# Substitutions in a minibinder against an actinomycete AMP-binding enzyme

The starting design is a 93-residue minibinder that lays its fourth helix against an AMP-binding enzyme from Actinomycetes, with further contacts from its first and third helices and its loops. The target sequence may represent a single domain of the enzyme.

Target: MSGIVLEVAAAVAMPDPVLGERTCLYVTVKAGFAVGLDDVVRVMNRAGIARFKLPEKLVLLDTMPTTKVGKIDKKALREDIRNRL

Starting design: SPVDEDRVMSPEQFEELADAVARMLGNLYPGADEEIERRGRGAPRTLRGLWDVAVAVVKEAKPPDDDEREDLIDIEMAIAFALHALGIDLSPQ

In silico complex, binder last:
């Protein structure tokens, strides 16, 4: 699993007309690295601690949106995911 | 495959894990990094101990009407990726 280096990660729930809800993971990675959904799922499965739904969508960002207090802005991410449906 | 949530880590291994988890969660929950490091020093040096600290800190850092499921997934992700980055294997023997 060398080469998977996440800098920042945030999970958001997205509506699904059939399943009710899906989980999307927004991530940033160090410059020069790449990550796919399969990579993330393999890490989570190998860790063996998955207690909730695995992510079903991965969005790679250059930068995370932040609030005025400097935390990741999940409201912005939930709005963004609606534009990607 | 399940992990051994009660396997006791060395002080050094646990501190590295707790620090990595604290850094990831600190980006989501301001102040969580300091609180996880502080409370982690008094917790059992196990995955269960770290999980319980992280859940408590995150729950206290936000209004009660937020999406608790997203928060739990964030904690799960932080721990899974910290274990991966540090090469820590908690599989039962």
């Amino acid at each position: 699993m060398s080469g998977i280096v996440l800098e920042v990660a945030a999970a958001v729930a997205m509506p699904d007309p059939v399943l009710g809800e899906r989980t999307c993971l927004y991530v940033t990675v160090k410059a020069g690295f790449a990550v796919g959904l399969d990579d993330v799922v393999r890490v989570m499965n190998r860790a063996g601690i998955a207690r909730f739904k695995l992510p079903e969508k991965l969005v790679l960002l250059d930068t995370m949106p932040t609030t005025k207090v400097g935390k990741i802005d999940k409201k912005a991410l939930r709005e963004d995911i609606r534009n990607r449906l | 495959s399940p992990v051994d949530e009660d396997r006791v880590m060395s002080p050094e291994q646990f501190e590295e894990l707790a620090d990595a988890v604290a850094r990831m969660l600190g980006n989501l929950y301001p102040g969580a990094d300091e609180e996880i490091e502080r409370r982690g020093r008094g917790a059992p040096r196990t995955l269960r101990g770290l999980w319980d600290v992280a859940v408590a800190v995150v729950k206290e850092a936000k209004p009660p009407d937020d999406d608790e499921r997203e928060d739990l997934i964030d904690i799960e992700m932080a721990i899974a990726f910290a274990l991966h980055a540090l090469g820590i294997d908690l599989s039962p023997q």

Along the binder's fourth helix, Glu70 and Asp74 form hydrogen bonds to the target backbone and salt bridges with target Lys74. Binder Ile73, Met77, Ala80 and Phe81 follow, covering a largely nonpolar surface.

All structures, and all judgments of whether binding rises, falls or holds, are computed rather than measured. Each variant carries substitutions in the incumbent, the best binder so far.

## Ser1 to Tyr and Ala80 to Tyr

Binder Ser1 grazes target Gly48, while Ala80 sits against target Met44 and Ile49. The variant with tyrosine at both positions shows a large predicted loss in affinity and is discarded. Tyr1 makes no stable contact; Tyr80 keeps alanine's partners and hydrogen-bonds to the target backbone. Binder Glu76 and Ile79 both lose target Ile49, suggesting that the ring crowds the interface, although neither substitution is tested alone.

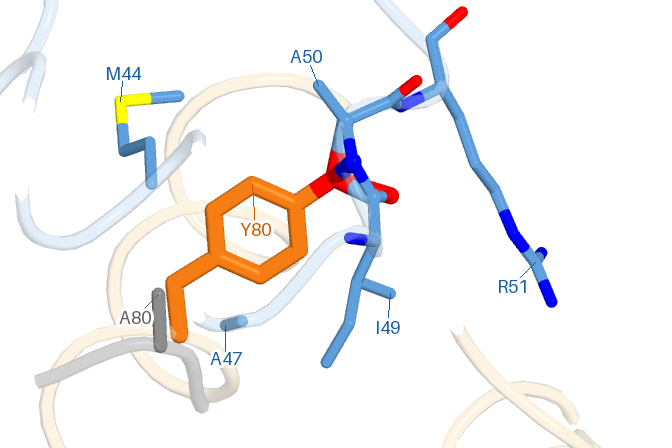
Ala80 to Tyr, with the old side chain gray, the new one orange, and target residues including Met44, Ile49 and Ala50 blue. The close-ups each come from a single predicted structure, whose polar contacts are dashed; the text counts only contacts that most of the models share.

## Ser1 to Met and Leu72 to Lys

Binder Ser1 lies by target Gly48, and Leu72, in the fourth helix, rests on target Phe52. When methionine and lysine replace them, predicted binding is weakened, and the incumbent stays. Both contacts persist. A charge beside an aromatic ring may suit less well than leucine, but Met1 could also contribute.

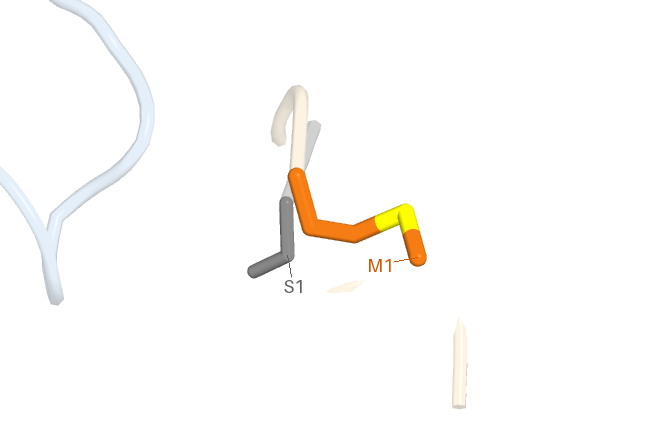
Ser1 to Met, with no target residue near enough to be drawn.

## Lys62 to Ala and Asp66 to Ala

Neither of these binder loop residues holds a stable target contact. Predicted affinity after both become alanine stands above that of the incumbent, and the pair is carried forward. Ala66 only brushes target Arg78; elsewhere, binder Glu70 gains target Ala11 and binder Trp51 loses target Phe52. These small shifts do not clearly explain the gain.

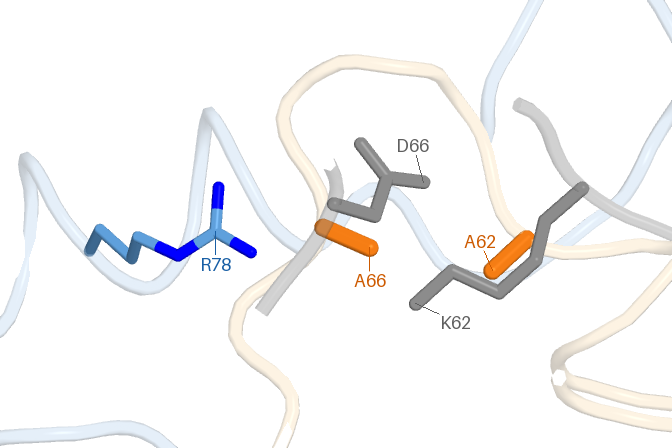
Lys62 to Ala and Asp66 to Ala, with target Arg78.

## Phe81 to Leu

Binder Phe81 covers target Ile4, Leu6, Val40 and Val43. The computed effect of leucine on binding is neutral, so phenylalanine stays. Leu81 reaches only target Leu6; new contacts elsewhere, including binder Trp51 with target Phe52, may compensate.

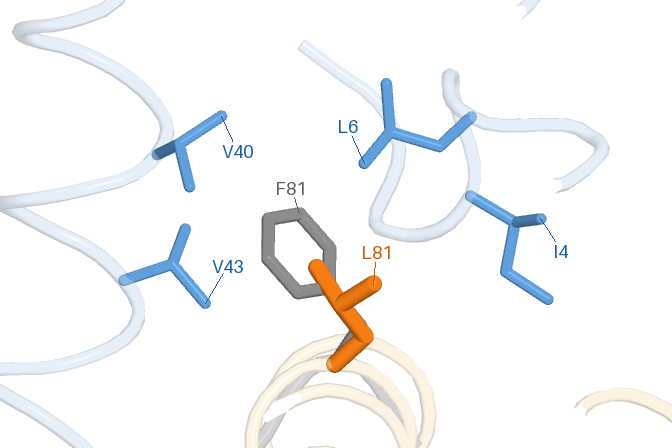
Phe81 to Leu, with target Ile4, Leu6, Val40 and Val43.

## Leu47 to Tyr

Leu47, in the binder's third helix, just reaches target Ile49. The tyrosine variant shows no appreciable change in predicted affinity and is not kept. Its ring sits more fully against target Ile49, but binder Glu76 loses a hydrogen bond to the backbone of target Arg51, possibly cancelling any benefit.

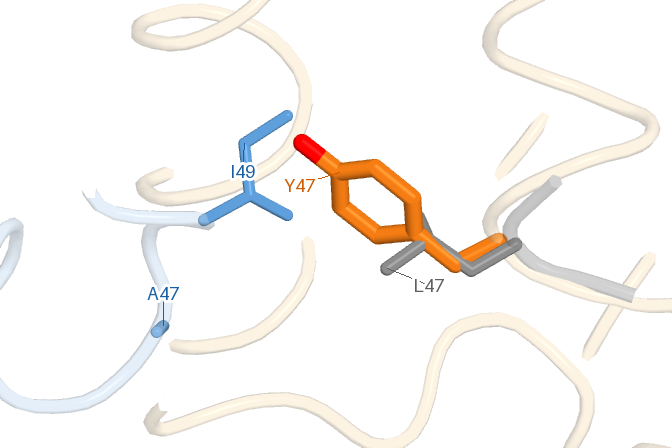
Leu47 to Tyr, with target Ala47 and Ile49.

## Glu5 to Arg

Glu5, in the binder's opening loop, forms a salt bridge with target Arg51. When arginine is introduced, modelled binding is left essentially unchanged, and the incumbent stands. Arg5 leans on target Ile49 and hydrogen-bonds to its backbone, perhaps making up for the bridge.

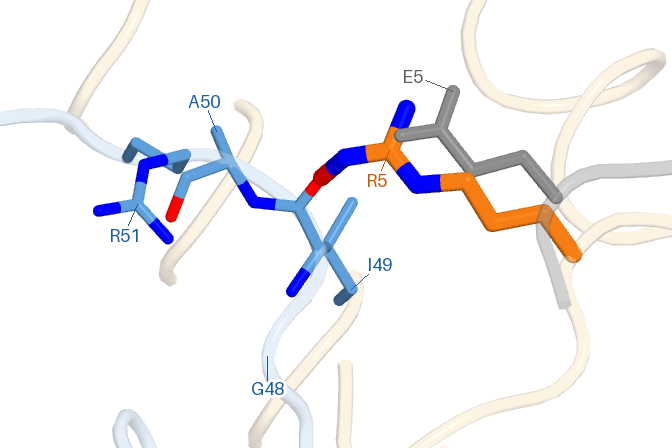
Glu5 to Arg, with target Gly48 through Arg51.

## Met77 to Val

Met77, midway along the binder's fourth helix, contacts target Leu25, Val40 and Met44. Predicted affinity with valine stands above that of the incumbent, and the substitution is adopted. Val77 retains target Leu25 and Met44 without adding partners. A compact side chain may fit this nonpolar patch with less loss of conformational freedom than flexible methionine.

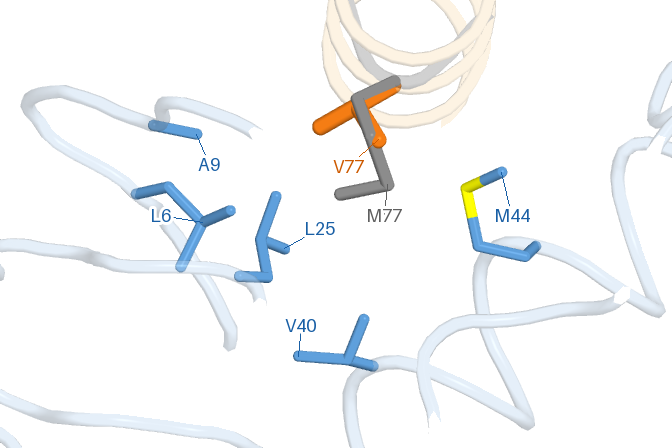
Met77 to Val, with target residues including Leu25, Val40 and Met44.

## Asn27 to Ala

Asn27, in the binder's first helix, touches target Val8 and Ile72 and shares a backbone hydrogen bond with the latter. The predicted effect of alanine is neutral, and asparagine stays. The packing disappears but the hydrogen bond survives, suggesting that the side chain adds little.

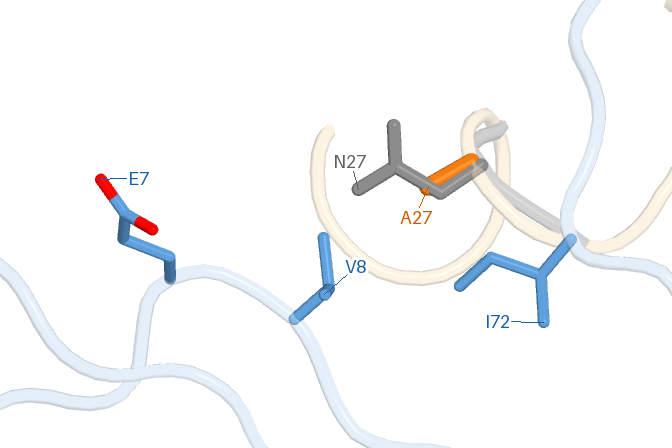
Asn27 to Ala, with target Glu7, Val8 and Ile72.

## Trp51 to Glu and Phe81 to Arg

Trp51, in the binder's third helix, lies against target Arg51, and Phe81 against target Leu6, Val40 and Val43. The variant with Glu51 and Arg81 shows a predicted loss in affinity and is dropped. Glu51 forms a salt bridge with target Arg51, while Arg81 hydrogen-bonds to the target backbone but leaves both valines. Placing a charge on that nonpolar patch is a plausible cost, though not an isolated one.

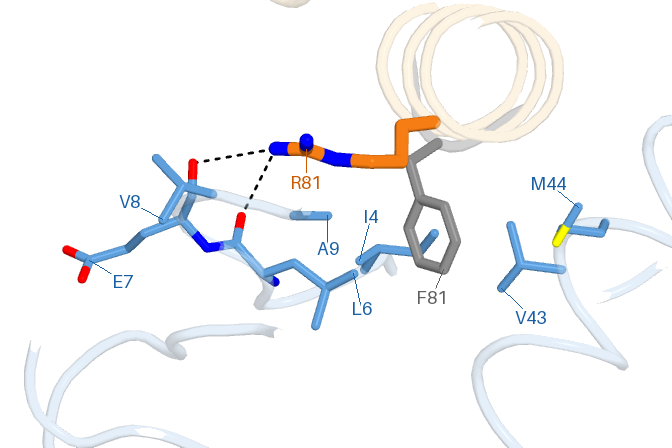
Phe81 to Arg, with target residues including Leu6, Glu7 and Val43.

## Tyr29 to Phe

Binder loop residue Tyr29 skims target Lys74. When phenylalanine removes its hydroxyl, predicted binding is essentially unchanged, and tyrosine stays. Phe29 has no lasting contact, while binder Asp71 pairs with target Lys74. The hydroxyl appears dispensable.

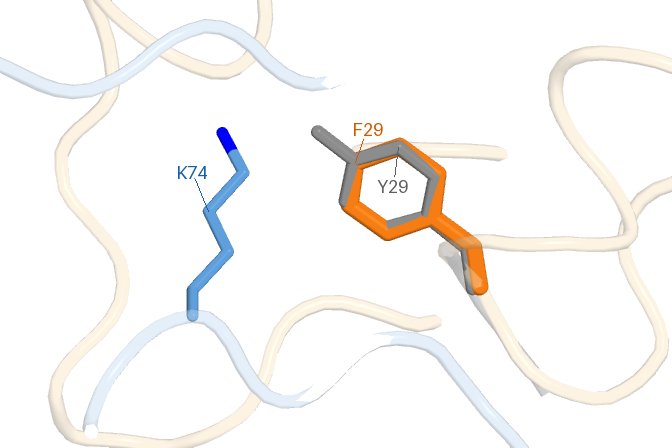
Tyr29 to Phe, with target Lys74.

## Ile73 to Leu and Phe81 to Tyr

Binder Ile73 contacts target Ala11, Thr23 and Phe52, and Phe81 covers target Leu6, Val40 and Val43. Computed affinity after both substitutions stands level with that of the incumbent, which remains. Leu73 trades target Phe52 for Pro55, and Tyr81 keeps the same partners, consistent with conservative replacements.

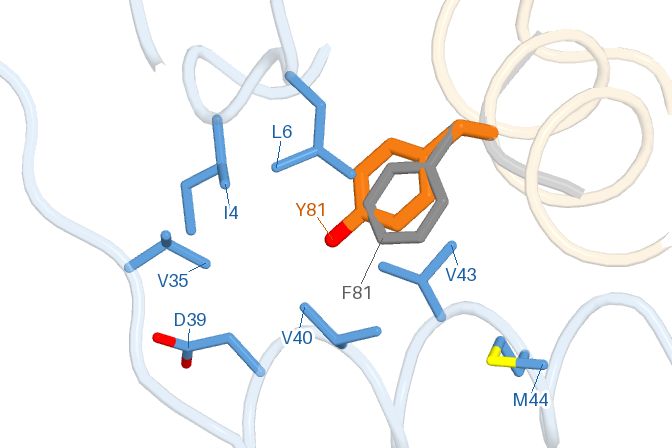
Phe81 to Tyr, with target residues including Leu6, Val40 and Val43.

## Asn27 to Val and Trp51 to Leu

Binder Asn27 meets target Val8 and Ile72, and Trp51 meets target Arg51. The predicted effect of valine and leucine together is neutral, and neither is kept. Val27 preserves the packing and backbone bond with target Ile72, whereas Leu51 scarcely reaches the target arginine. The tryptophan ring therefore seems unnecessary.

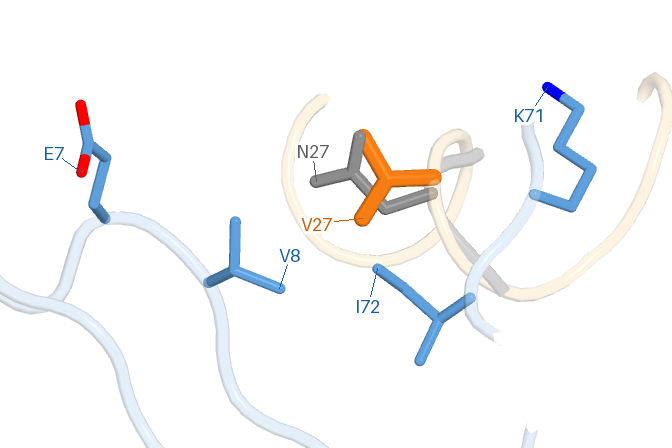
Asn27 to Val, with target Glu7, Val8, Lys71 and Ile72.

## Glu76 to Phe

Glu76, in the binder's fourth helix, touches target Ala50 and hydrogen-bonds to the backbone of target Arg51. The phenylalanine variant shows no clear change in predicted affinity and is set aside. Its ring settles against target Met44, Ile49 and Leu54, apparently an even exchange of polar bonding for nonpolar packing.

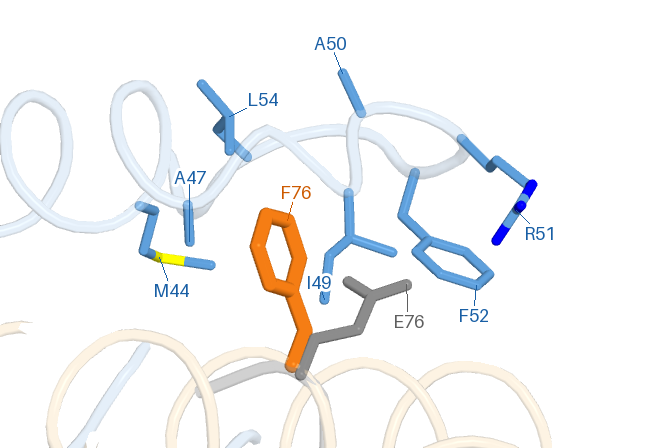
Glu76 to Phe, with target residues including Met44, Ile49 and Leu54.

## Glu76 to Ile and Phe81 to Met

Binder Glu76 engages target Ala50 and Arg51, and Phe81 engages target Leu6, Val40 and Val43. When isoleucine and methionine are introduced, modelled binding is about the same, and the incumbent holds. Ile76 contacts target Phe52, and Met81 keeps phenylalanine's partners, suggesting that this patch does not require an aromatic ring.

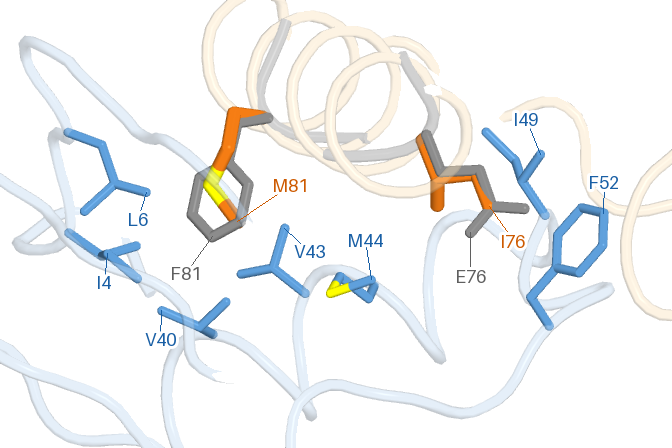
Glu76 to Ile and Phe81 to Met, with target residues including Leu6, Val40, Val43 and Phe52.

## Trp51 to Arg

Binder Trp51 rests against target Arg51. Predicted affinity after its replacement by arginine stands above that of the incumbent, and the substitution is carried forward. The new side chain only grazes target Ile49, so its own contacts do not explain the gain. The benefit may be indirect: binder Arg69 gains a hydrogen bond to the backbone of target Phe52, and binder Leu28 meets target Lys74.

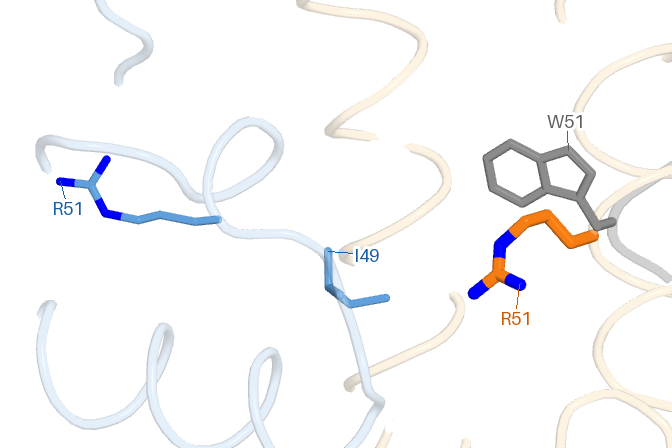
Binder Trp51 to Arg, with target Ile49 and Arg51.

## Pro30 to Val and Glu70 to Gly

Binder loop residue Pro30 brushes target Lys71. Glu70 lies along target Ala11 to Ala13, hydrogen-bonds to that strand and forms salt bridges with target Lys74 and Arg78. The predicted effect of the two substitutions is neutral, and neither is adopted. Gly70 gives up nearly all these contacts. Closer packing of Val30 on target Lys71 and a new bridge from binder Asp71 to target Lys74 may compensate.

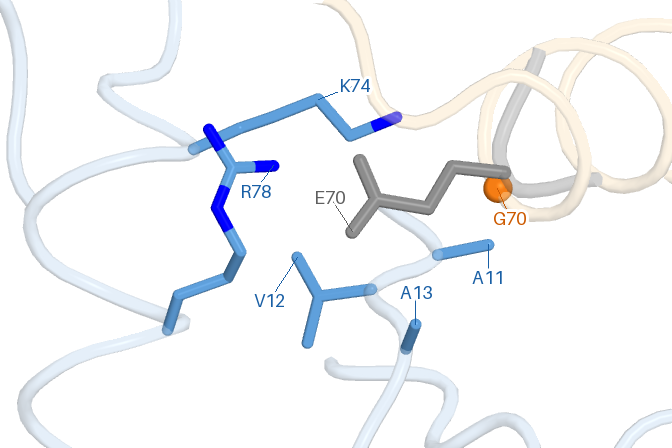
Glu70 to Gly, with target Ala11, Val12, Ala13, Lys74 and Arg78.

## Glu70 to Asp and Ile73 to Leu

Binder Glu70 links the same target strand with target Lys74 and Arg78, while Ile73 touches target Ala11, Thr23 and Lys53. The variant with Asp70 and Leu73 shows a predicted loss in affinity and is discarded. The shorter Asp70 keeps the strand contacts but loses both bridges, and Leu73 swaps target Lys53 for Pro55. Glycine also lacks those bridges, and Leu73 appears in a neutral variant, so the cost may arise from the combination.

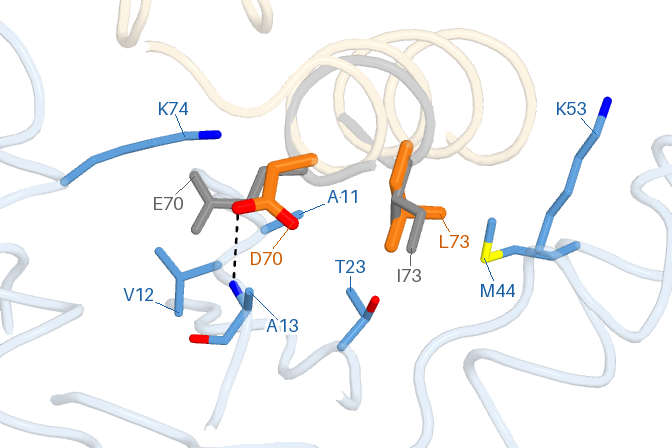
Glu70 to Asp and Ile73 to Leu, with target residues including Ala11, Ala13, Thr23, Lys53 and Lys74.

## Asp74 to Tyr

Binder Asp74 touches target Ala11, hydrogen-bonds to its backbone and pairs with target Lys74. When tyrosine is introduced, predicted binding is weakened, so aspartate stays. Tyr74 shifts to target Ala9 and Ala10, bonding to the former's backbone, and binder Leu28 loses target Ala10. Although binder Asp71 takes over the salt bridge, the bulky ring probably cannot replace a small carboxylate that serves both strand and lysine.

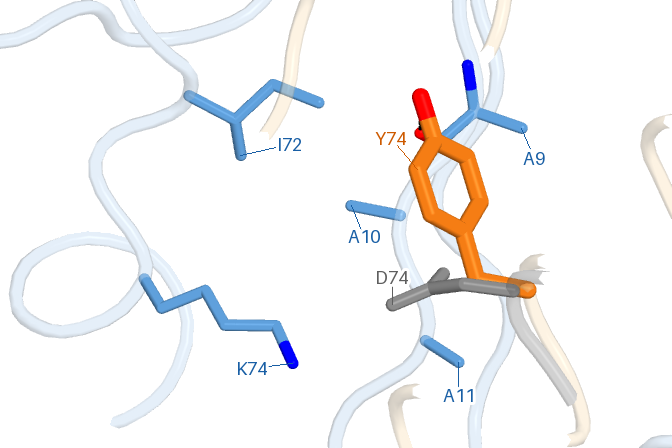
Asp74 to Tyr, with target Ala9, Ala10, Ala11, Ile72 and Lys74.

## Pro30 to Gln

Binder Pro30 makes glancing contact with target Lys71. Computed affinity with glutamine stands level with that of the incumbent, and proline stays. Gln30 only skims target Val69 and Lys71, consistent with a tolerant position at the rim.

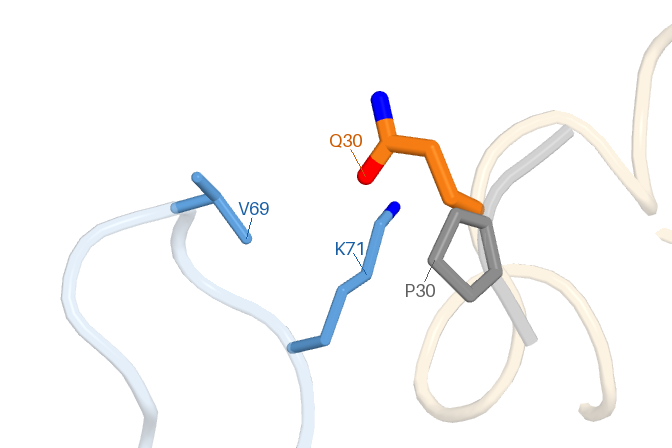
Pro30 to Gln, with target Val69 and Lys71.

## The resulting design and the target's preferences

The best design combines Trp51 to Arg, Lys62 to Ala, Asp66 to Ala and Met77 to Val. It is predicted to bind far better than the start, with a confidently modelled interface.

Final design: SPVDEDRVMSPEQFEELADAVARMLGNLYPGADEEIERRGRGAPRTLRGLRDVAVAVVKEAAPPDADEREDLIDIEVAIAFALHALGIDLSPQ

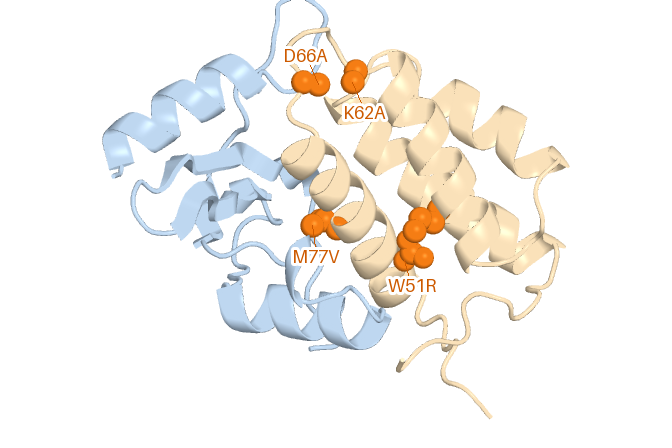
The final complex, with the target pale blue, the binder pale orange and side chains that differ from the start as orange spheres.

The predictions favor an interface carried by the binder's fourth helix, with acidic residues followed by a nonpolar face. Binder Asp74, which joins the backbone of target Ala11 and the charge of target Lys74, is the best-supported polar contact. Binder Glu70 also contacts the target extensively but is replaceable in at least one combination. Along the nonpolar face, the models favor isoleucine at 73, compact valine at 77 against target Leu25 and Met44, and small alanine at 80. Position 81 accepts phenylalanine or leucine, and tyrosine or methionine in paired substitutions.

Outside that helix, binder position 27 bonds to target Ile72 through its backbone with each side chain tried, and neighbouring Leu28 adds packing. Arginine at 51 and the alanine pair at 62 and 66 are favored despite little direct contact.

The predictions argue against tyrosine at binder position 74. On the weaker evidence of paired substitutions, they also discourage a bulky ring at 80, positive charge at 72 or 81, and Asp70 combined with Leu73.